Designing a minibinder against a DUF5615 domain-containing protein

The target was a DUF5615 domain-containing protein from unclassified Deltaproteobacteria, with the sequence: MKFLVDAPLPPSVAEFLRSRGHEASHVFERGWGRFSDKQILEAAGKEDAIVITADLDFPRLIAITPDKRSGLILFRGADWKRNAICESLDRMFATIPEIRLPLSIVVVEPSRIRVRNLNSDG

The starting binder, 63 residues long, was: QDVDYPPGPPSARKTRNYRMWHRLLEAILSLRRAGLRGSPAFKRAVRLFMEVVAGIREEEAAQ

The predicted pose of the binder on its target:
């Protein structure tokens, strides 16, 4: 899988994903630290990367876009630290088939993971 | 003398805002899947979603 990790999530999340065999980068590693959310979404779309964010508005930006985009993983409902993020990602991969991730908005909370389809056939 | 009260309005408002965030996201995505992106209902749900996000951010900034 290919991922793009948004600030304010730590760059070590991208390192963790790479250690699990995924392609992953952080916006700071790409020199994209000053990108708006719209610019991040556009860049991820060009690479077919799934965005990982903590920005509660990001699902809206995906929903208003007319073309298909890669999915979204959103962390909310806590002050997320690296270890908790990484543990939740491991649980997500163990629970949700990877083929669903590009088709979905995945909302990760401390006590649950919710998966929402982006498109009518997904 | 210490008295235990239930949490005040900010805690209740925070829970309500997160429930509304989920509800509006479901509405937005359901309308998108139905081919109704750009419809009045979709635009209204998007506008309300933005208001809820702003409310959550204000609450977090006040801490």
């Amino acid at each position: 899988m290919k991922f793009l990790v948004d600030a304010p999530l730590p760059p070590s999340v991208a390192e963790f994903l790479r250690s699990r065999g995924h392609e992953a980068s952080h916006v700071f590693e790409r020199g994209w630290g000053r990108f708006s959310d719209k610019q991040i979404l556009e860049a991820a779309g060009k690479e077919d990367a799934i965005v990982i964010t903590a920005d509660l508005d990001f699902p809206r930006l995906i929903a208003i876009t007319p073309d298909k985009r890669s999915g979204l993983i959103l962390f909310r409902g806590a002050d997320w630290k690296r270890n908790a993020i990484c543990e939740s990602l491991d649980r997500m991969f163990a629970t949700i088939p990877e083929i669903r991730l590009p088709l979905s908005i995945v909302v990760v909370e401390p006590s649950r993971i919710r998966v929402r389809n982006l498109n009518s056939d997904g | 003398q210490d008295v235990d009260y239930p949490p005040g309005p900010p805690s209740a408002r925070k829970t309500r805002n997160y429930r509304m965030w989920h509800r509006l996201l479901e509405a937005i995505l359901s309308l998108r899947r139905a081919g109704l992106r750009g419809s009045p209902a979709f635009k209204r749900a998007v506008r309300l979603f933005m208001e809820v996000v702003a409310g959550i951010r204000e609450e977090e900034a006040a801490q």

The site combined a hydrophobic surface, including the target's Leu56, Pro59, Ile64, Leu74 and Val107, with exposed arginines at positions 60, 76, 114 and 116. The binder lay against it with two helices and their connecting loop. All structures and effects described here came from computation, and none from experiment. Each trial edited the best design so far, called the working design, and was compared with it.

Trial 1 changed histidine 22 to asparagine, arginine 32 to leucine and arginine 37 to leucine. The predicted effect was much weaker binding. No reliable pose emerged. In the first helix, His22 had hydrogen-bonded to the target's Arg76, Glu109 and Arg116. Both binder arginines had bonded to the target's backbone around Ala63 to Thr65, which leucine side chains cannot do.

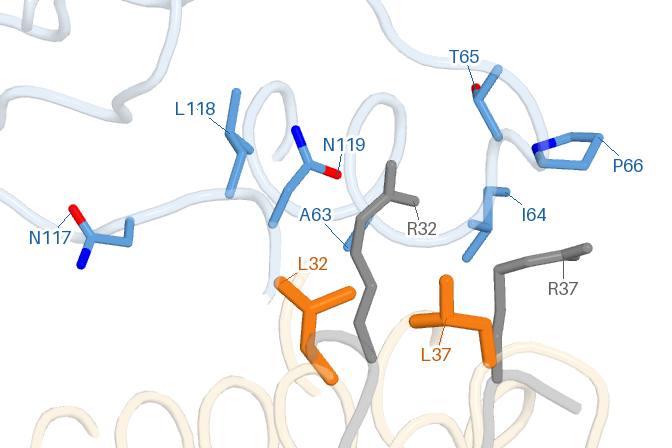
Arginines 32 and 37 to leucine, overlaid on the earlier pose near the target's Ala63 to Pro66, with old side chains gray, new ones orange and target residues blue. Each close-up shows one of several predicted models, with close polar atoms joined by dashes; the description keeps to bonds found in a majority of the models.

Trial 2 changed phenylalanine 42 to alanine, phenylalanine 49 to isoleucine and methionine 50 to leucine, all in the second helix. The predicted effect on binding was strongly negative. The variant could not be placed with confidence. Phe42 had rested on the target's Ile64, and the other two on its Arg60. Smaller or branched replacements may have covered these side chains poorly.

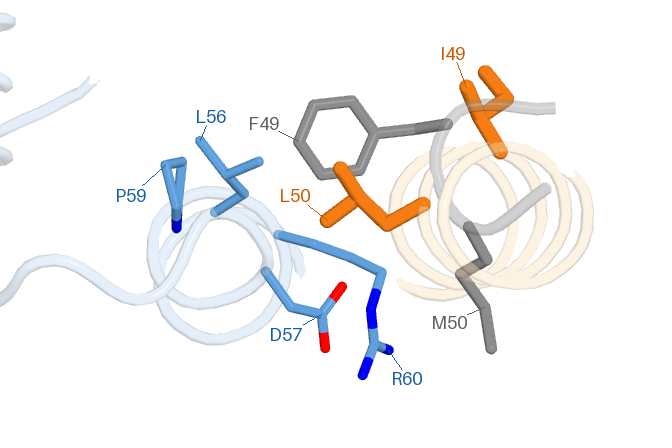
Methionine 50 to leucine and phenylalanine 49 to isoleucine, overlaid on the earlier pose by the target's Pro59 and Arg60.

Trial 3 changed tryptophan 21 to glutamine, glutamate 26 to aspartate and methionine 50 to tyrosine. In summary, it was a large predicted setback. Again the pose was uncertain. Trp21 had touched the target's Leu56, Pro59, Leu74, Arg76 and Val107 while hydrogen-bonding to the Leu56 backbone. Glutamine lacks that broad nonpolar face, a plausible cause, although the other edits could have contributed.

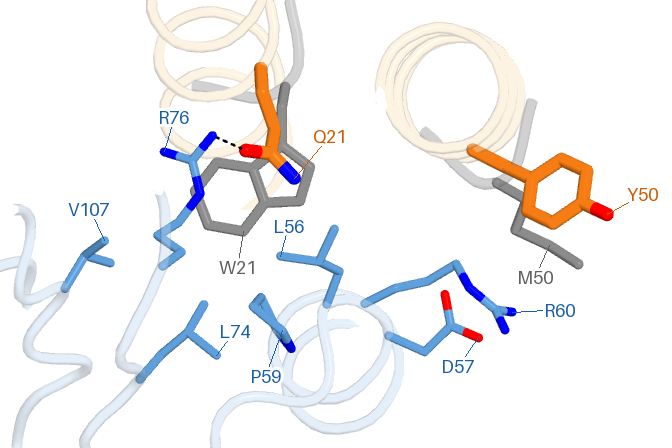
Tryptophan 21 to glutamine and methionine 50 to tyrosine, with the target's Leu56, Pro59, Arg60 and Leu74.

Trial 4 changed glutamate 26 to histidine, valine 53 to serine and isoleucine 56 to lysine. Interaction with the target was predicted to be strongly disfavoured. No dependable pose was found. The edits removed an acid paired with the target's Arg116 and put polar groups at two positions that had covered its Leu56.

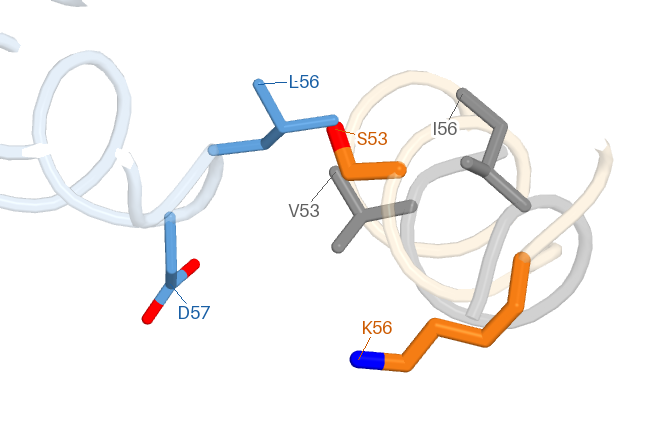
Valine 53 to serine and isoleucine 56 to lysine, beside the target's Leu56 and Asp57.

Trial 5 changed leucine 29 to tryptophan, arginine 37 to methionine and arginine 57 to tyrosine. Binding was expected to weaken. Leu29 had fitted against the target's Ile105 and Arg116, whereas the bulkier tryptophan lay against Ile62, Ala63 and Leu118. Met37 kept its packing but lost a hydrogen bond to the target's Ile64. Tyr57 traded a salt bridge with the target's Asp55 for contact with Leu56. The starting binder remained the working design.

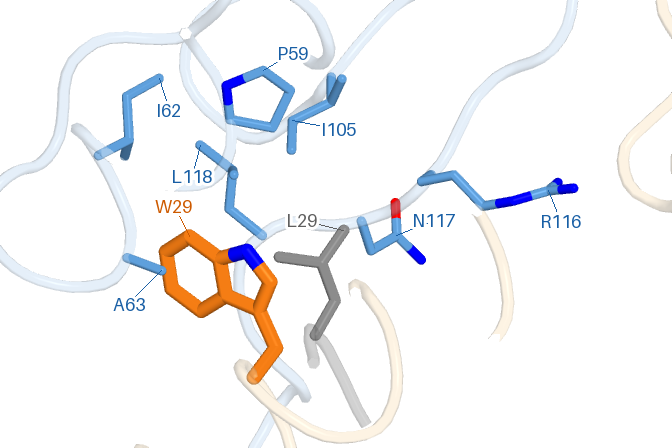
Leucine 29 to tryptophan among the target's Ile62, Ala63, Ile105, Arg116 and Leu118.

Trial 6 changed proline 7 to tyrosine, glutamate 26 to aspartate and valine 53 to lysine. The modelled effect on binding was positive. Pro7, in the binder's N-terminal strand, had made no steady contact. Tyr7 packed on the target's Arg91 and Pro110 to Ile113 and paired backbones with Ser111, while the binder's Val3 paired with the target's Val115. Unlike proline, tyrosine has a backbone NH, which may have helped this strand pairing.

Asp26 preserved the salt bridge to the target's Arg116. Lys53 still touched the target's Leu56 and added a salt bridge to Asp57, despite the like-charged Arg60 nearby. All three edits entered the working design.

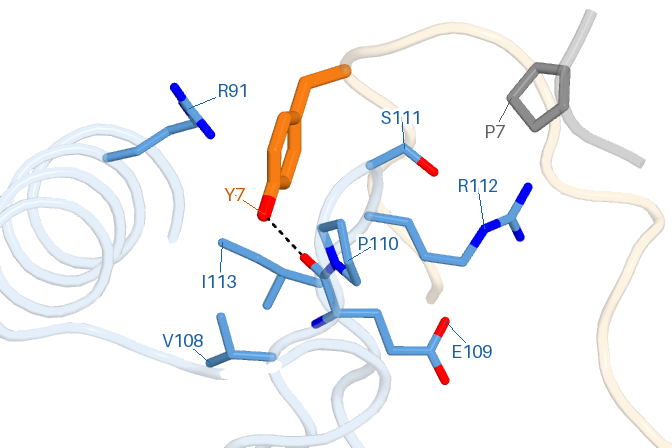
Proline 7 to tyrosine by the target's Arg91 and Glu109 to Ile113, with the old binder overlaid on the new pose.

Trial 7 changed tyrosine 5 to tryptophan, tyrosine 7 to glutamine and lysine 53 to arginine. The predicted result was a major setback. Tyr5 had packed on the target's Thr95, Ile96 and Val115 and paired with Ile113. Now the pose shifted, and neither strand position held a steady contact. Arg53 formed a salt bridge with the target's Asp55, apparently too little compensation.

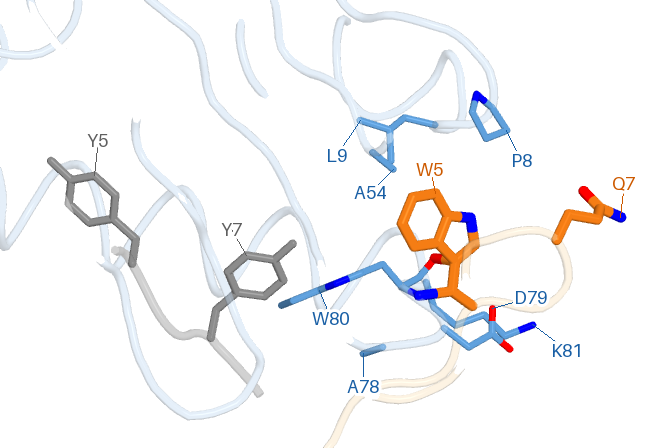
Tyrosine 5 to tryptophan and tyrosine 7 to glutamine, with the old binder overlaid on the new pose and the target's Pro8, Leu9 and Ala78 to Lys81 drawn.

Trial 8 changed tyrosine 5 to leucine, aspartate 26 to asparagine and glutamate 60 to aspartate. The modelled interaction was strongly disfavoured. Leu5 kept the backbone pairing but lost the target's Thr95 and Val115. Neutral Asn26 made a hydrogen bond to the target's Arg116 in place of a salt bridge. Asp60, one carbon shorter than glutamate, lost the bridge to the target's Arg76, suggesting that reach mattered as well as charge.

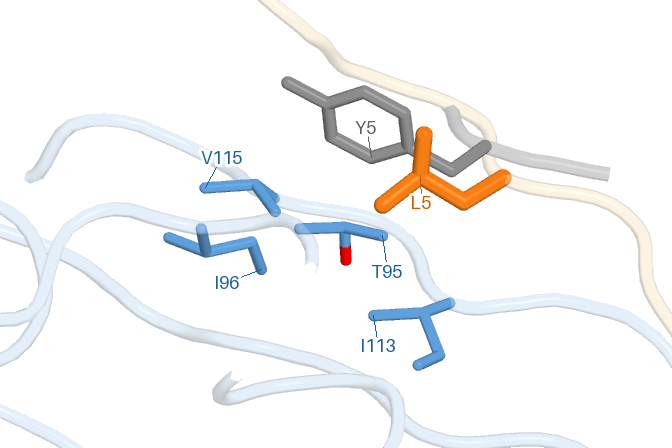
Tyrosine 5 to leucine, with the target's Thr95, Ile96, Ile113 and Val115.

Trial 9 changed aspartate 2 to alanine, glycine 8 to leucine and arginine 32 to phenylalanine. Binding was predicted to become far weaker. Ala2 let go of the target's Arg116 and Asn117, and Leu8 only grazed Ser111, with which glycine had paired. Phe32 packed on the target's Ile64 but could not replace arginine's hydrogen bonds to the backbone of Ile62, Ala63 and Thr65.

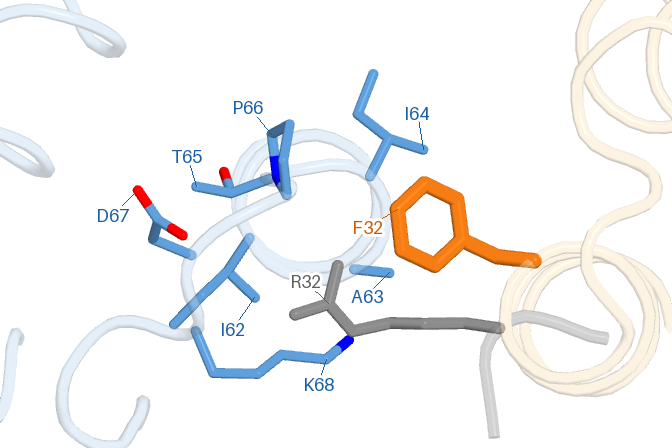
Arginine 32 to phenylalanine beside the target's Ile62 to Lys68.

Trial 10 changed phenylalanine 42 to tyrosine, isoleucine 56 to threonine and arginine 57 to valine. The computed effect on binding was sharply negative. Tyr42 exchanged packing on the target's Ile64 for a hydrogen bond to the Ala63 backbone. Thr56 lost the target's Leu56, and Val57 touched Gly77 instead of bridging to Asp55. The new contacts seemingly could not repay the lost nonpolar cover and charge pairing.

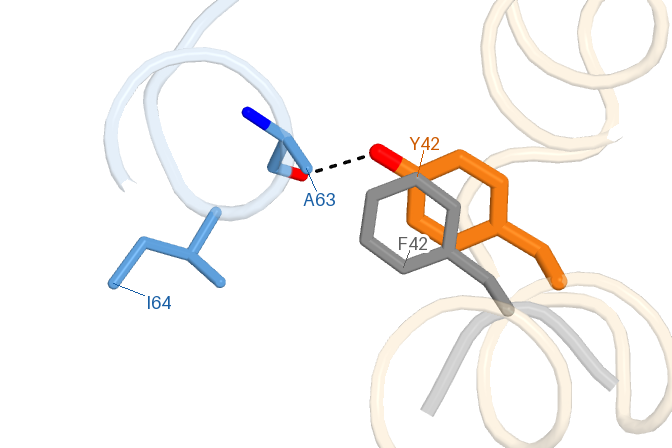
Phenylalanine 42 to tyrosine, with the target's Ala63 and Ile64.

Trial 11 changed proline 6 to asparagine, tyrosine 18 to leucine and arginine 32 to phenylalanine. This amounted to a large setback in the prediction. Asn6 gained packing on the target's Arg112. However, first-helix Leu18 kept only the target's Arg76, losing tyrosine's hydrogen bond to Glu109, and Phe32 again gave up the backbone bonds. Both replacements offered nonpolar surface where the target presented hydrogen-bond acceptors.

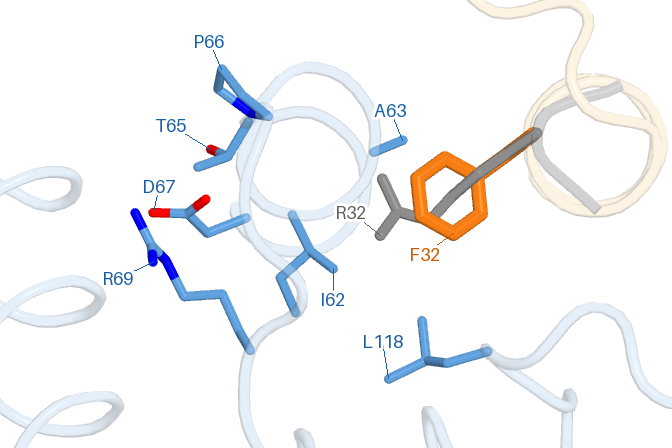
Arginine 32 to phenylalanine near the target's Ile62, Ala63, Thr65 and Leu118.

Trial 12 changed tyrosine 5 to tryptophan, isoleucine 28 to phenylalanine and phenylalanine 42 to tyrosine. Interaction was expected to be heavily disfavoured. Ile28 had only brushed the target's Ala63, while the other two had made steady packing contacts. All three side chains grew, so crowding was possible, but without a trustworthy pose the cause stayed unclear.

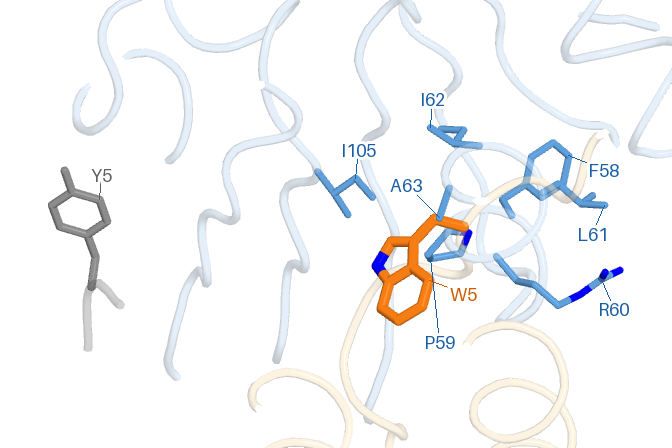
Tyrosine 5 to tryptophan, overlaid on the earlier pose, with the target's Phe58 to Ala63 and Ile105.

Trial 13 changed proline 6 to phenylalanine, tyrosine 7 to glycine and glycine 8 to proline. The expected effect was a steep loss of binding. Phe6 reached the target's Arg91 and Ser111, but Gly7 surrendered tyrosine's extensive packing. Pro8 retained a bond to the target's Ser111, though no longer between backbones. Flexible glycine followed by proline is generally a poor sequence for a paired strand.

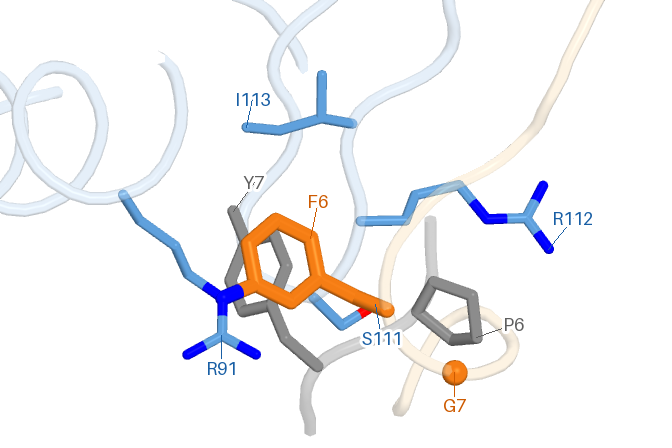
Tyrosine 7 to glycine and proline 6 to phenylalanine by the target's Arg91 and Ser111 to Ile113, with the old binder overlaid on the new pose.

Trial 14 changed valine 3 to glycine, tryptophan 21 to tyrosine and isoleucine 56 to valine. The predicted effect on binding was negative. Gly3 still paired with the target's Val115 but had no side chain to pack there. Tyr21 kept the hydrogen bond to the target's Leu56 yet lost Pro59 and Leu74, suggesting that one ring covered too little. Val56 stayed on the target's Leu56.

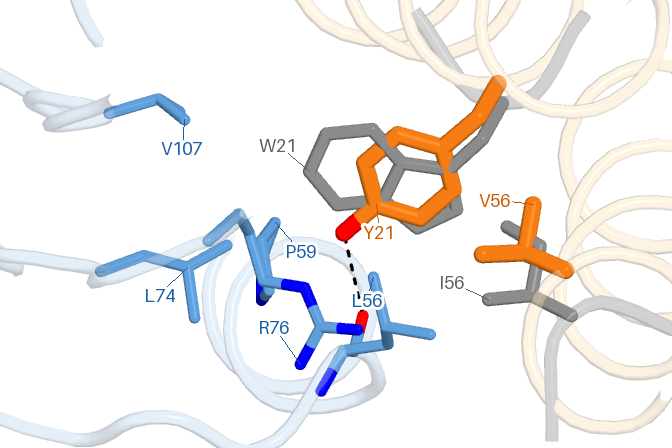
Tryptophan 21 to tyrosine and isoleucine 56 to valine, with the target's Leu56, Pro59 and Leu74.

Trial 15 changed proline 6 to aspartate, lysine 14 to glutamate and arginine 37 to methionine. In summary, it was a predicted improvement. Where proline had made little contact, Asp6 formed salt bridges with the target's Arg114 and Arg116. In the loop, Lys14 had paired with the target's Glu109 but sat near Arg114. Glu14 bridged to the target's Arg112 instead, though it lay near the like-charged Glu109. Met37 kept packing on the target's Ile64 and Pro66, without the hydrogen bond.

The strand pairing also slid by two residues, so that the binder's Tyr5 faced the target's Val115 and Tyr7 faced Ile113. Adding acids opposite clustered arginines plausibly helped, though no edit was tested alone. All three were carried into the working design.

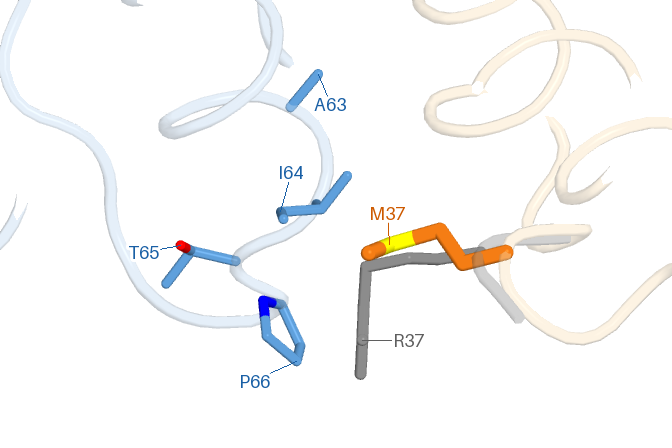
Arginine 37 to methionine against the target's Ala63 to Pro66.

Trial 16 changed tyrosine 18 to phenylalanine, arginine 32 to alanine and phenylalanine 42 to tyrosine. The interaction was strongly disfavoured in the model. Without a hydroxyl, Phe18 kept its packing but lost the bond to the target's Glu109. Ala32 forfeited hydrogen bonds to the target's Ala63, Thr65, Leu118 and Asn119, and Tyr42 scarcely met Ile64.

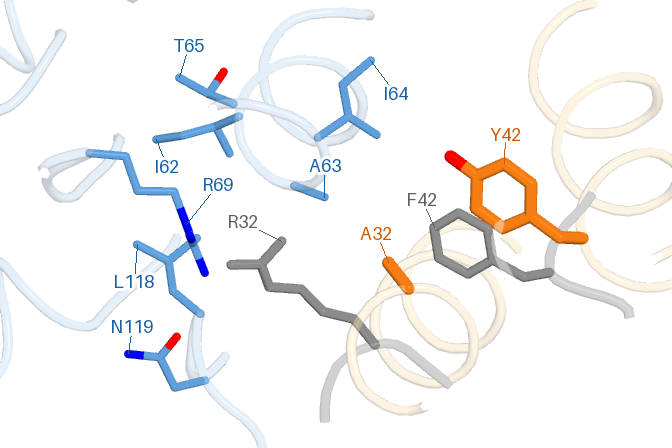
Arginine 32 to alanine and phenylalanine 42 to tyrosine, with the target's Ile62 to Thr65, Leu118 and Asn119.

Trial 17 changed aspartate 6 to tryptophan, tyrosine 7 to aspartate and aspartate 26 to glutamate. Binding was predicted to get weaker. Trp6 packed on the target's Arg91 and Ser111 to Ile113 but gave up both salt bridges. Asp7 lost the target's Thr95, Val115 and Ile113, and the strand slid back. Glu26 kept the same contacts with the target's Arg116, pointing to the strand edits as the likelier cause.

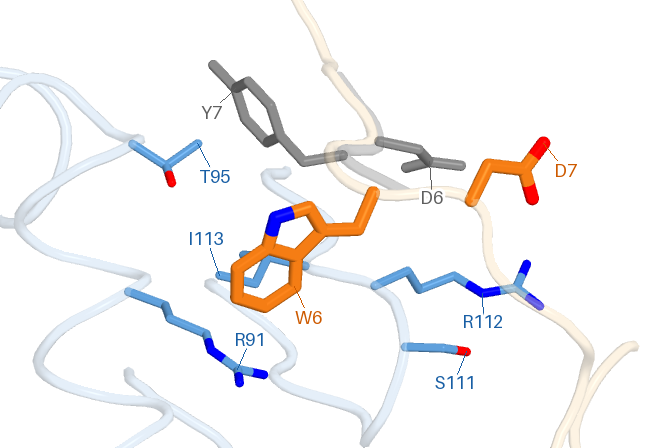
Aspartate 6 to tryptophan and tyrosine 7 to aspartate by the target's Arg91, Thr95 and Ser111 to Ile113, with the old binder overlaid on the new pose.

Trial 18 changed tyrosine 7 to proline, tyrosine 18 to glutamate and tryptophan 21 to phenylalanine. The expected effect on binding was strongly negative. Pro7 lost the strand pairing and touched only the target's Arg91. Glu18 gained a salt bridge to the target's Arg76 but left Glu109. Phe21, lacking the indole NH, lost the bond to the target's Leu56, along with packing on Pro59 and Val107.

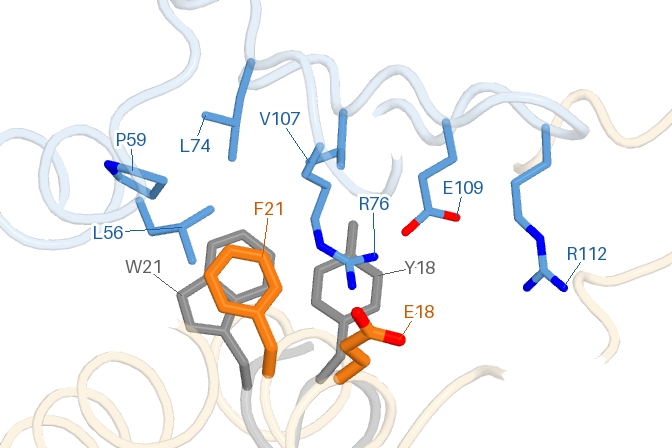
Tryptophan 21 to phenylalanine and tyrosine 18 to glutamate, with the target's Leu56, Pro59, Arg76, Val107 and Glu109.

The best design overall came from trial 15. It carried Asp6, Tyr7, Glu14, Asp26, Met37 and Lys53, had a confidently modelled interface and was predicted to bind far better than the start. Its sequence was: QDVDYDYGPPSARETRNYRMWHRLLDAILSLRRAGLMGSPAFKRAVRLFMEVKAGIREEEAAQ

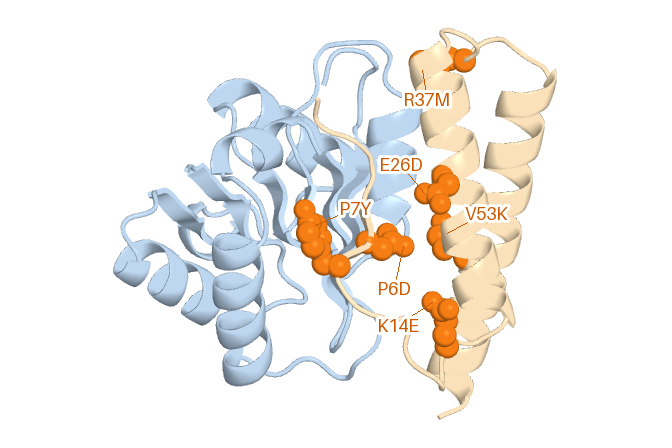
The whole final complex, with the target pale blue, the binder pale orange and side chains that differ from the start as orange spheres.

Because edits came in groups, the preferences at single positions remained inferences. The predictions favoured a binder strand paired along the target's Ile113 to Val115, with tyrosines at binder positions 5 and 7. They favoured acids at binder positions 6, 14, 26 and 60, facing the target's Arg112, Arg114, Arg116 and Arg76, and bases at 53 and 57, facing its Asp57 and Asp55.

On the binder's first helix, they favoured Trp21 for both breadth and hydrogen bonding, Tyr18 and His22 for bonding to the target's Glu109, and Arg32 for gripping the target's backbone. Nonpolar side chains at binder positions 29, 42, 49, 50 and 56 completed the cover, while position 37 tolerated methionine. The changes to avoid, by these predictions, were shrinking Trp21, removing the hydrogen-bonding groups at 18 or 32, neutralising the paired charges, adding polarity at 42 or 56, and putting proline or glycine at 7.